Nanobody mutations against a Penicillium CENP-V/GFA domain-containing protein

Target sequence: MPAGSCFCKNVRVEYDGEPIVTALCHCIDCRKLTGGLYSYNFLVNTADLRITGNPKAVPKSADSGNSIKNYFCPDCGTPLYGHKLTSSGEPDEATVLRAGILDDVDVIQQQIPGVELYTARRICWVKPFEEAIQSEGMLPAR

Starting nanobody (VHH): QVQLQESGGGLVQAGGSLRLSCAASGSVSRNNFMGWYRQAPGKQREFVAISVSRYLIYAGSVKGRFTISRDNAKNTVYLQMNSLEPEDTAVYYCNVRKKRDRYWGQGTQVTVSA

Modelled complex:
Amino acid sequence: MPAGSCFCKNVRVEYDGEPIVTALCHCIDCRKLTGGLYSYNFLVNTADLRITGNPKAVPKSADSGNSIKNYFCPDCGTPLYGHKLTSSGEPDEATVLRAGILDDVDVIQQQIPGVELYTARRICWVKPFEEAIQSEGMLPAR
Amino acid sequence: QVQLQESGGGLVQAGGSLRLSCAASGSVSRNNFMGWYRQAPGKQREFVAISVSRYLIYAGSVKGRFTISRDNAKNTVYLQMNSLEPEDTAVYYCNVRKKRDRYWGQGTQVTVSA
């Protein structure tokens, strides 16, 4: 099972199986949430994700009216994962996991980006990953 | 190893429709990217459409005209091409991506006459 943690190791994550989608995201939220020029995310089934510790939720309202929660370590601030909430207030079927928190580098190296999202916002001197499908926006199916 | 066989290409008049099929043999899961690229004469191969899990991704030039669908039980992906234009003339290739590996079919010719 792939596993990782925040910088201080107080919050741990594990997931079963393989990611549904692997994505580089150039949106403004990803830059703000991570402090990087983009984020690298593994989209995983929420049911396959296990969390140990007490991550802090930071809510956000999306332009669509959906509620989103992003989770951070309350002690060291590491961004960990996020998801939308359903209309009934439950976590969505899919959770966006920040791939950089995973302990096993081979997992990250084997799971190369399948897509790049919000590519119009890519910082102009950052090279596209040529093997990834380039999308100007989010994945349309959700 | 994955082997891909495209079918359904042909000659059609502008405004017409075609449906492409691609059957994969070998190990392909619903979480592998499966879809279509095309290459017109003298041009580079370009992305058309891809299916992964519940997500569908289209090139801007075909959005609204082409529909990708996938039968994971049969390891088969389909491309319904409507409102075809002469600019859609190309060899259409099926593609599967498994982590770092890419697999391609032989291609099927689609020709759209004015």

The site combined hydrophobic strand residues of the target (I20, V21, L43, V115, I133) with its C-terminal stretch, L139 to R142, and acidic loop residues such as E18 and E131. The starting binder met the hydrophobic residues through CDR1, CDR2 and framework residue F47, while its basic CDR3 reached E18 and E131. Numbering is sequential along each chain and follows no antibody scheme. Every structure and outcome here was computed, and none was measured.

Mutant 1. N31S in CDR1 with R54I in CDR2 ranked worse than the start, which remained the working design. Binder N31 had only grazed target P19 and I20, and R54 lay loosely near target D92, E93 and R142. The mutant could not be placed reliably. Losing a positive charge near acidic residues may have mattered, but such light contacts explained little.

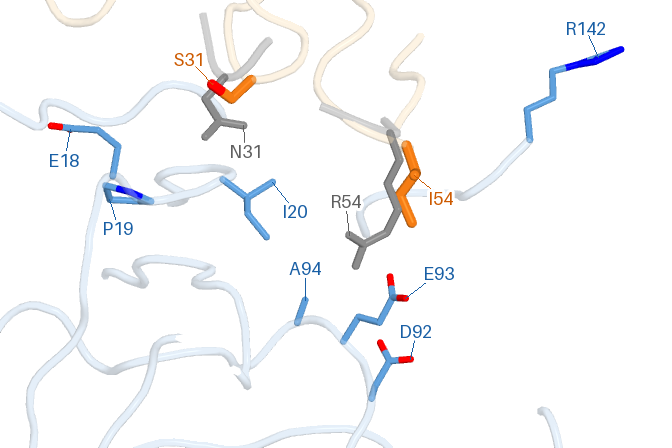
R54I and N31S, with old side chains in gray, new ones in orange and target residues, including P19, I20, D92 and E93, in blue. These views use one predicted model apiece and draw its polar contacts as dashes; the text follows the consensus of the predictions, so the two can differ.

Mutant 2. Computed binding went down with Y55R in CDR2 and R100K in CDR3. Binder Y55 had rested against target I20, V21, L43, L139 and A141, and R100 against I112. No dependable pose emerged. A charge in the tyrosine's hydrophobic surroundings seemed a likelier cause than the conservative lysine, though the two were not separated.

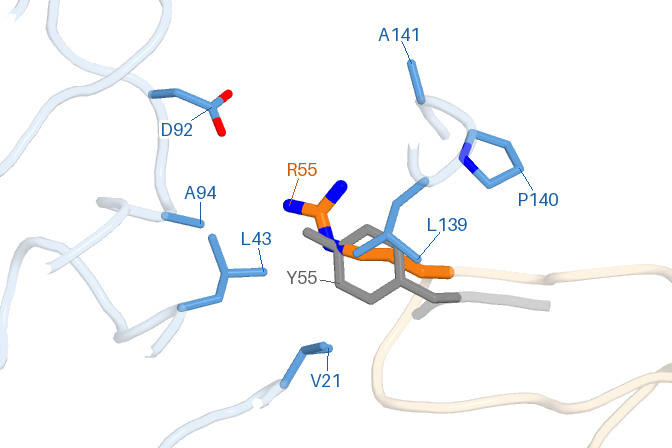
Y55R with target V21, L43, L139 and A141.

Mutant 3. The CDR2 pair V52L and R54E came out behind in the prediction. Binder V52 had touched target V21, and the mutant's placement was uncertain. Leucine may have fitted that spot poorly, or the glutamate may have been repelled by target D92 and E93.

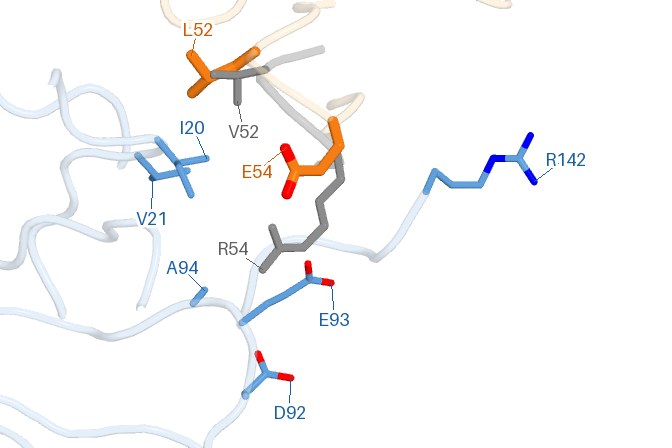
R54E and V52L with target V21, D92 and E93.

Mutant 4. F33W in CDR1 with R54I was predicted to be tolerated, ranking about level, and was not kept. Binder F33 had contacted target G114, V115 and I133. Tryptophan exchanged V115 for V21 and hydrogen-bonded to the I20 backbone, while binder V52 lost V21. I54 made a main-chain hydrogen bond with target R142, so arginine at 54 was dispensable in this pairing.

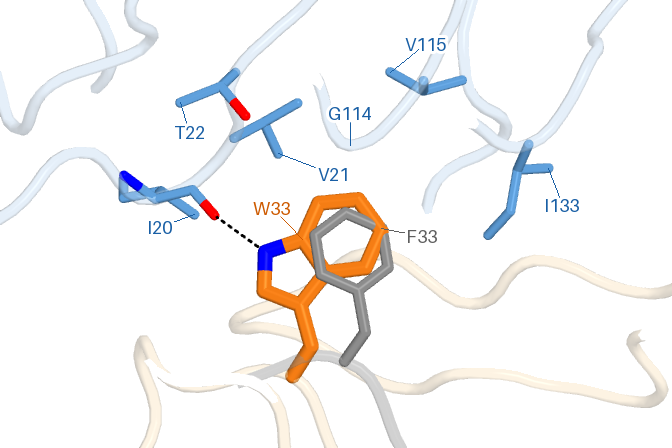
F33W with target I20, V21, G114 and I133.

Mutant 5. K99G and R102N, both in CDR3, left computed binding about unchanged, and the working design stayed. Binder K99 had formed a salt bridge with target E18, and R102 a hydrogen bond to the E131 backbone. G99 merely brushed target I112, and N102 found no lasting partner. These polar contacts apparently added little, perhaps because water competes for them.

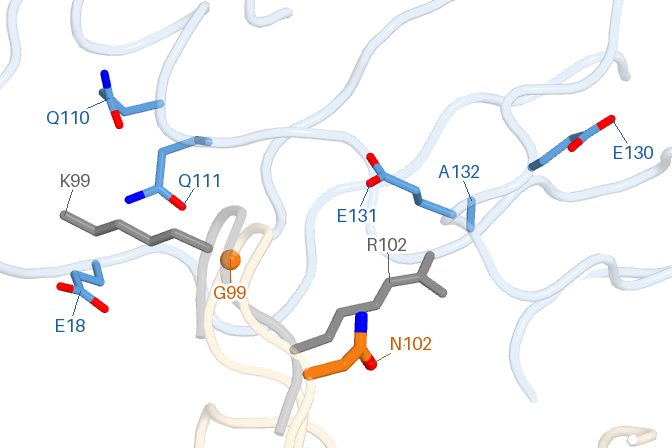
K99G and R102N with target E18, Q111 and E131.

Mutant 6. With Y55L and R100M, the nanobody was expected to be a weaker binder. Its pose was unresolved, leaving no new contacts to compare. Leucine is hydrophobic but lacks the flat ring that had lain against target V21, L43 and L139. That loss could have contributed, as could removing the charge at binder position 100.

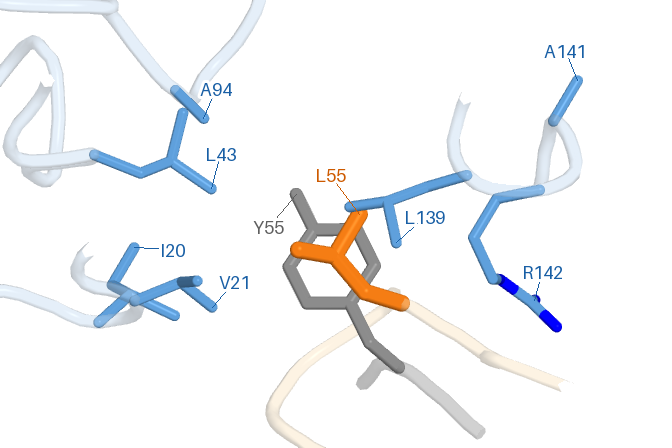
Y55L with target I20, V21, L43 and L139.

Mutant 7. F33S with Y55W ranked worse. The mutant had no trustworthy placement. Serine removed the ring that had covered target G114, V115 and I133, and tryptophan may have been too large for the tyrosine's position. Either could have been responsible.

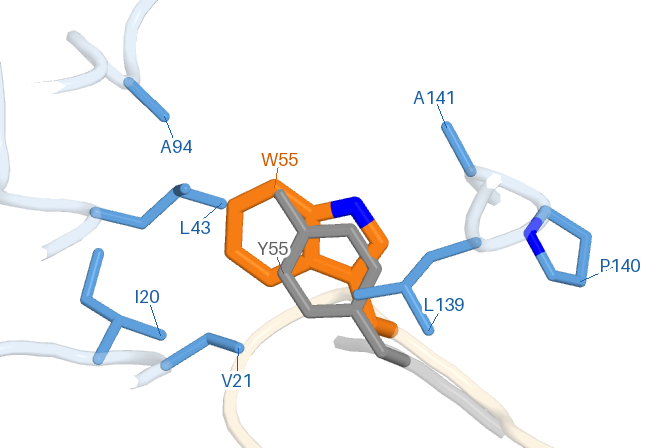
Y55W with target V21, L43, L139 and P140.

Mutant 8. S53W alone, in CDR2, was predicted to be advantageous and became the working design. Serine had contacted only target I20, whereas tryptophan also reached L43, E93 and A94. Binder Y55 additionally picked up target P140. The broad indole ring probably buried surface that the small serine had left open.

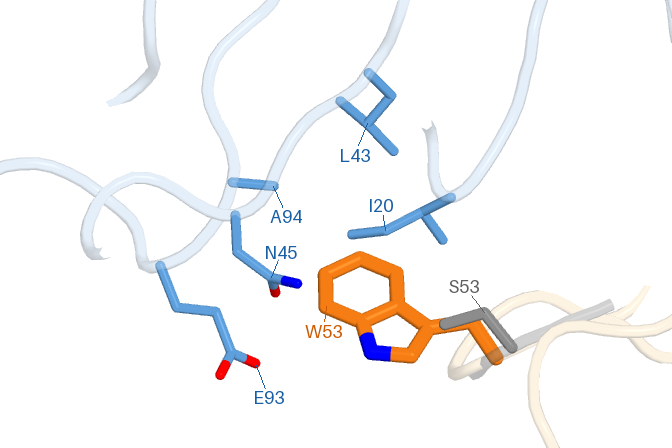
S53W with target I20, L43, E93 and A94.

Mutant 9. Computed binding went up with L56A and I57E in CDR2, and both joined S53W in the working design. A56 kept the leucine's contact with target R142 and added a main-chain hydrogen bond with P140. Position 57 left target L139 for I133 and P140, and its carboxylate hydrogen-bonded to S135. Elsewhere, binder N31 settled against I20 and W53 gained a backbone hydrogen bond to R142, while Y55 lost P140 and A141. Closer pairing with the target's C-terminal stretch was a plausible cause, though neither mutation could be credited alone.

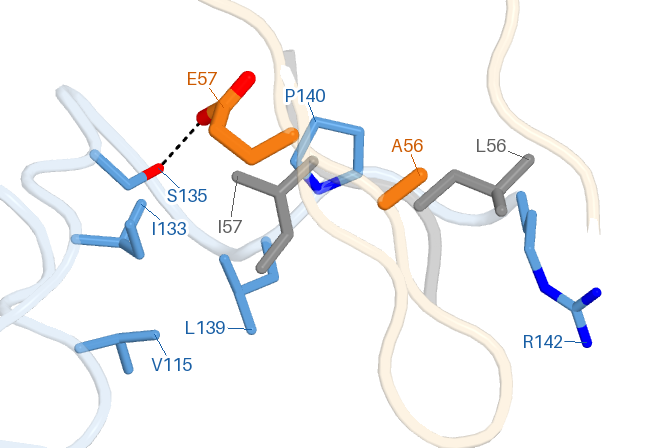
I57E and L56A with target I133, S135, P140 and R142.

Mutant 10. V52I with E57S came out behind the working design in the prediction. I52 kept target V21 and added I20, but S57 lost the S135 hydrogen bond and only skimmed I133 and L139. Binder R102 also lost a salt bridge with E131, while R100 gained a main-chain hydrogen bond with Q110. Serine was probably too short to replace the glutamate.

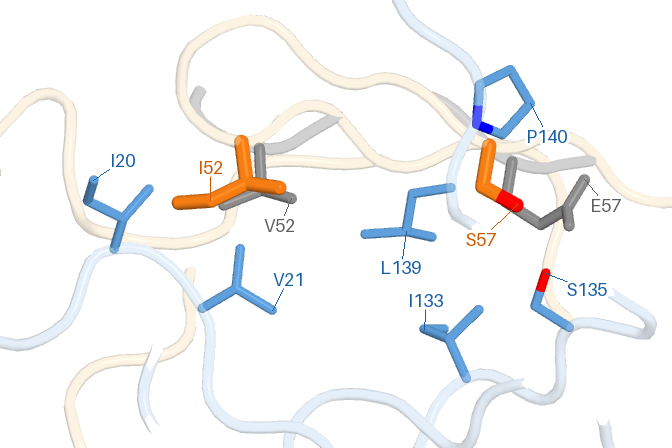
E57S and V52I with target V21, I133 and S135.

Mutant 11. R54Y with Y55I was predicted to be severely damaging. In the working design, R54 formed salt bridges with target D92 and E93 and a main-chain hydrogen bond with R142, while Y55 lay against V21, L43 and L139. The mutant yielded no reliable pose, possibly because charge pairing and aromatic packing were removed together.

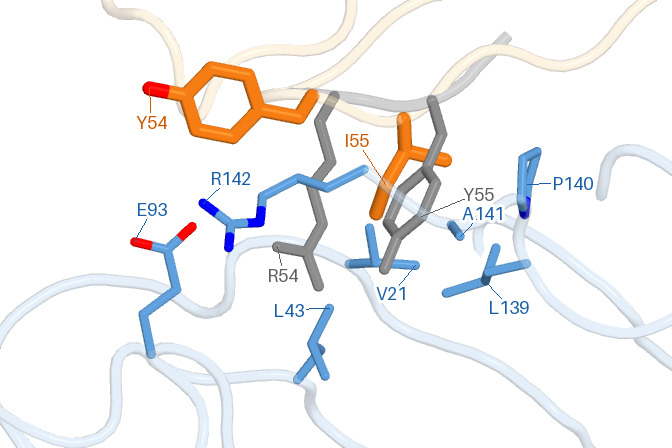
Y55I and R54Y with target V21, L43, E93 and L139.

Mutant 12. Y55F alone ranked about the same and was not adopted. Phenylalanine met target V21, L43 and L139 just as tyrosine had, which suggested that the hydroxyl contributed little on this hydrophobic patch.

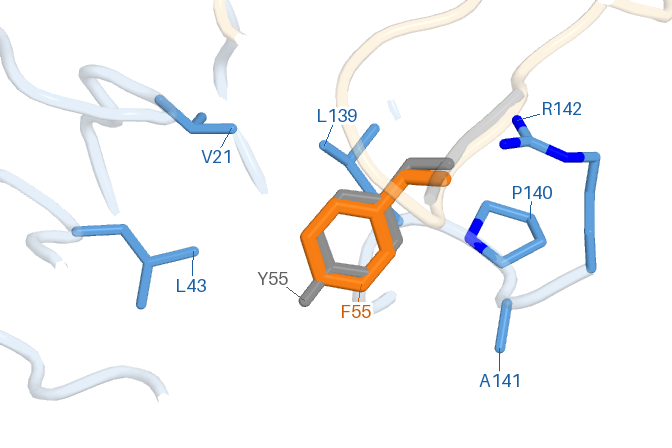
Y55F with target V21, L43 and L139.

Mutant 13. A56V lowered computed binding. Valine preserved both the main-chain bond to target P140 and the contact with R142, but neighbouring binder residue E57 no longer rested on P140. The branched side chain may have nudged this segment out of its close fit.

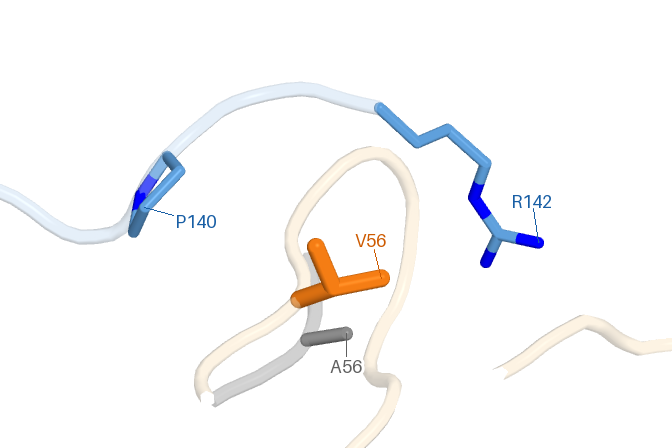
A56V with target P140 and R142.

Mutant 14. V52I with Y55F came out level in the prediction, leaving the working design unchanged. I52 touched target V21 as valine had, while F55 retained L139 but not V21 or L43. Tolerance of V52I here pointed to E57S as the likelier liability in mutant 10.

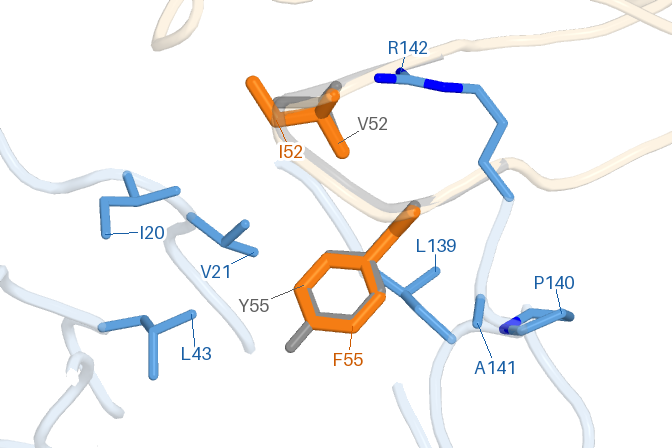
Y55F and V52I with target V21, L43 and L139.

Mutant 15. I50T in CDR2 with R97N in CDR3 was expected to give a stronger binder, and both entered the working design. T50 kept the isoleucine's contact with target I133. N97 gave up the arginine's hydrogen bond to the E131 backbone and scarcely reached that residue. Binder F33 regained its contact with I133, but the contacts did not clearly explain the gain or show which mutation produced it.

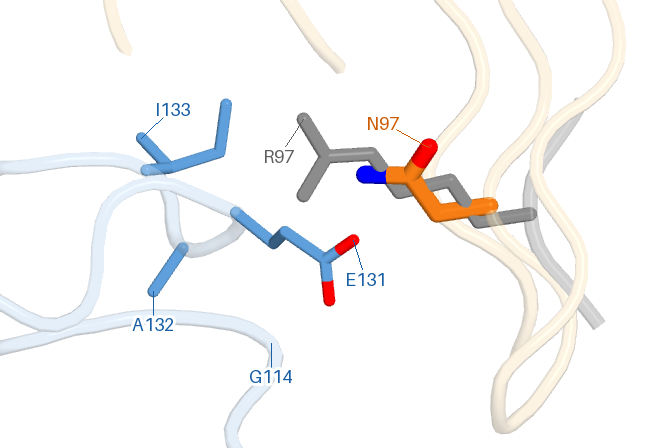
R97N with target G114, E131 and I133.

Mutant 16. F33Q with Y55E ranked far worse. Binder F33 had covered target G114, V115 and I133, and Y55 had leaned on L139. The mutant could not be positioned with confidence. Replacing both rings with polar side chains, one of them charged, presumably left these hydrophobic surfaces without suitable partners.

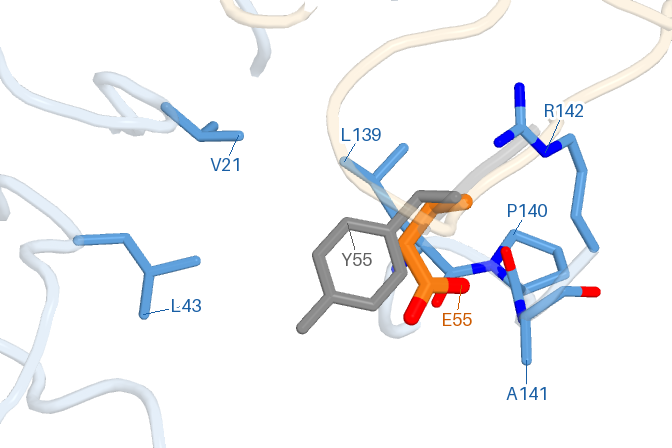
Y55E laid onto the working design's pose, with target V21, L43 and L139.

The best design overall was mutant 15, carrying I50T, S53W, L56A, I57E and R97N. It ranked far better than the start, and its interface was predicted with confidence.

Final sequence: QVQLQESGGGLVQAGGSLRLSCAASGSVSRNNFMGWYRQAPGKQREFVATSVWRYAEYAGSVKGRFTISRDNAKNTVYLQMNSLEPEDTAVYYCNVNKKRDRYWGQGTQVTVSA

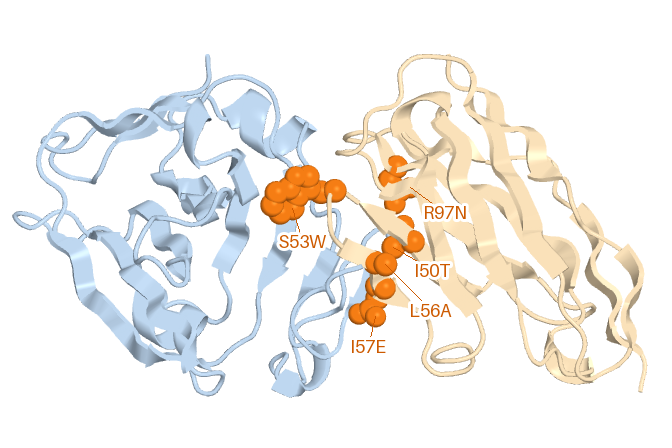
The whole final complex, with the target in pale blue, the binder in pale orange and side chains that differ from the start as orange spheres.

Against this target, the predictions favored an interface carried mainly by CDR2. The clearest gain came from tryptophan at binder position 53, spanning target I20, L43, E93 and A94. Alanine at 56 and glutamate at 57 together suited the region around target S135, P140 and R142. Position 55 accepted tyrosine or phenylalanine beside target L139, and 52 accepted valine or isoleucine against V21. An aromatic residue at 33 covered target G114 and I133. Arginine at 54 complemented target D92 and E93, although it was replaceable in one early pairing. Binder T50 and N97 were favored as a pair, while the charges at 99 and 102 appeared optional in the starting design.

The predictions argued against valine at 56 and probably against serine at 57. They also favored keeping polar residues out of position 33 and keeping tyrosine or phenylalanine at 55, with the caution that every unfavorable replacement at those two positions came with a second mutation.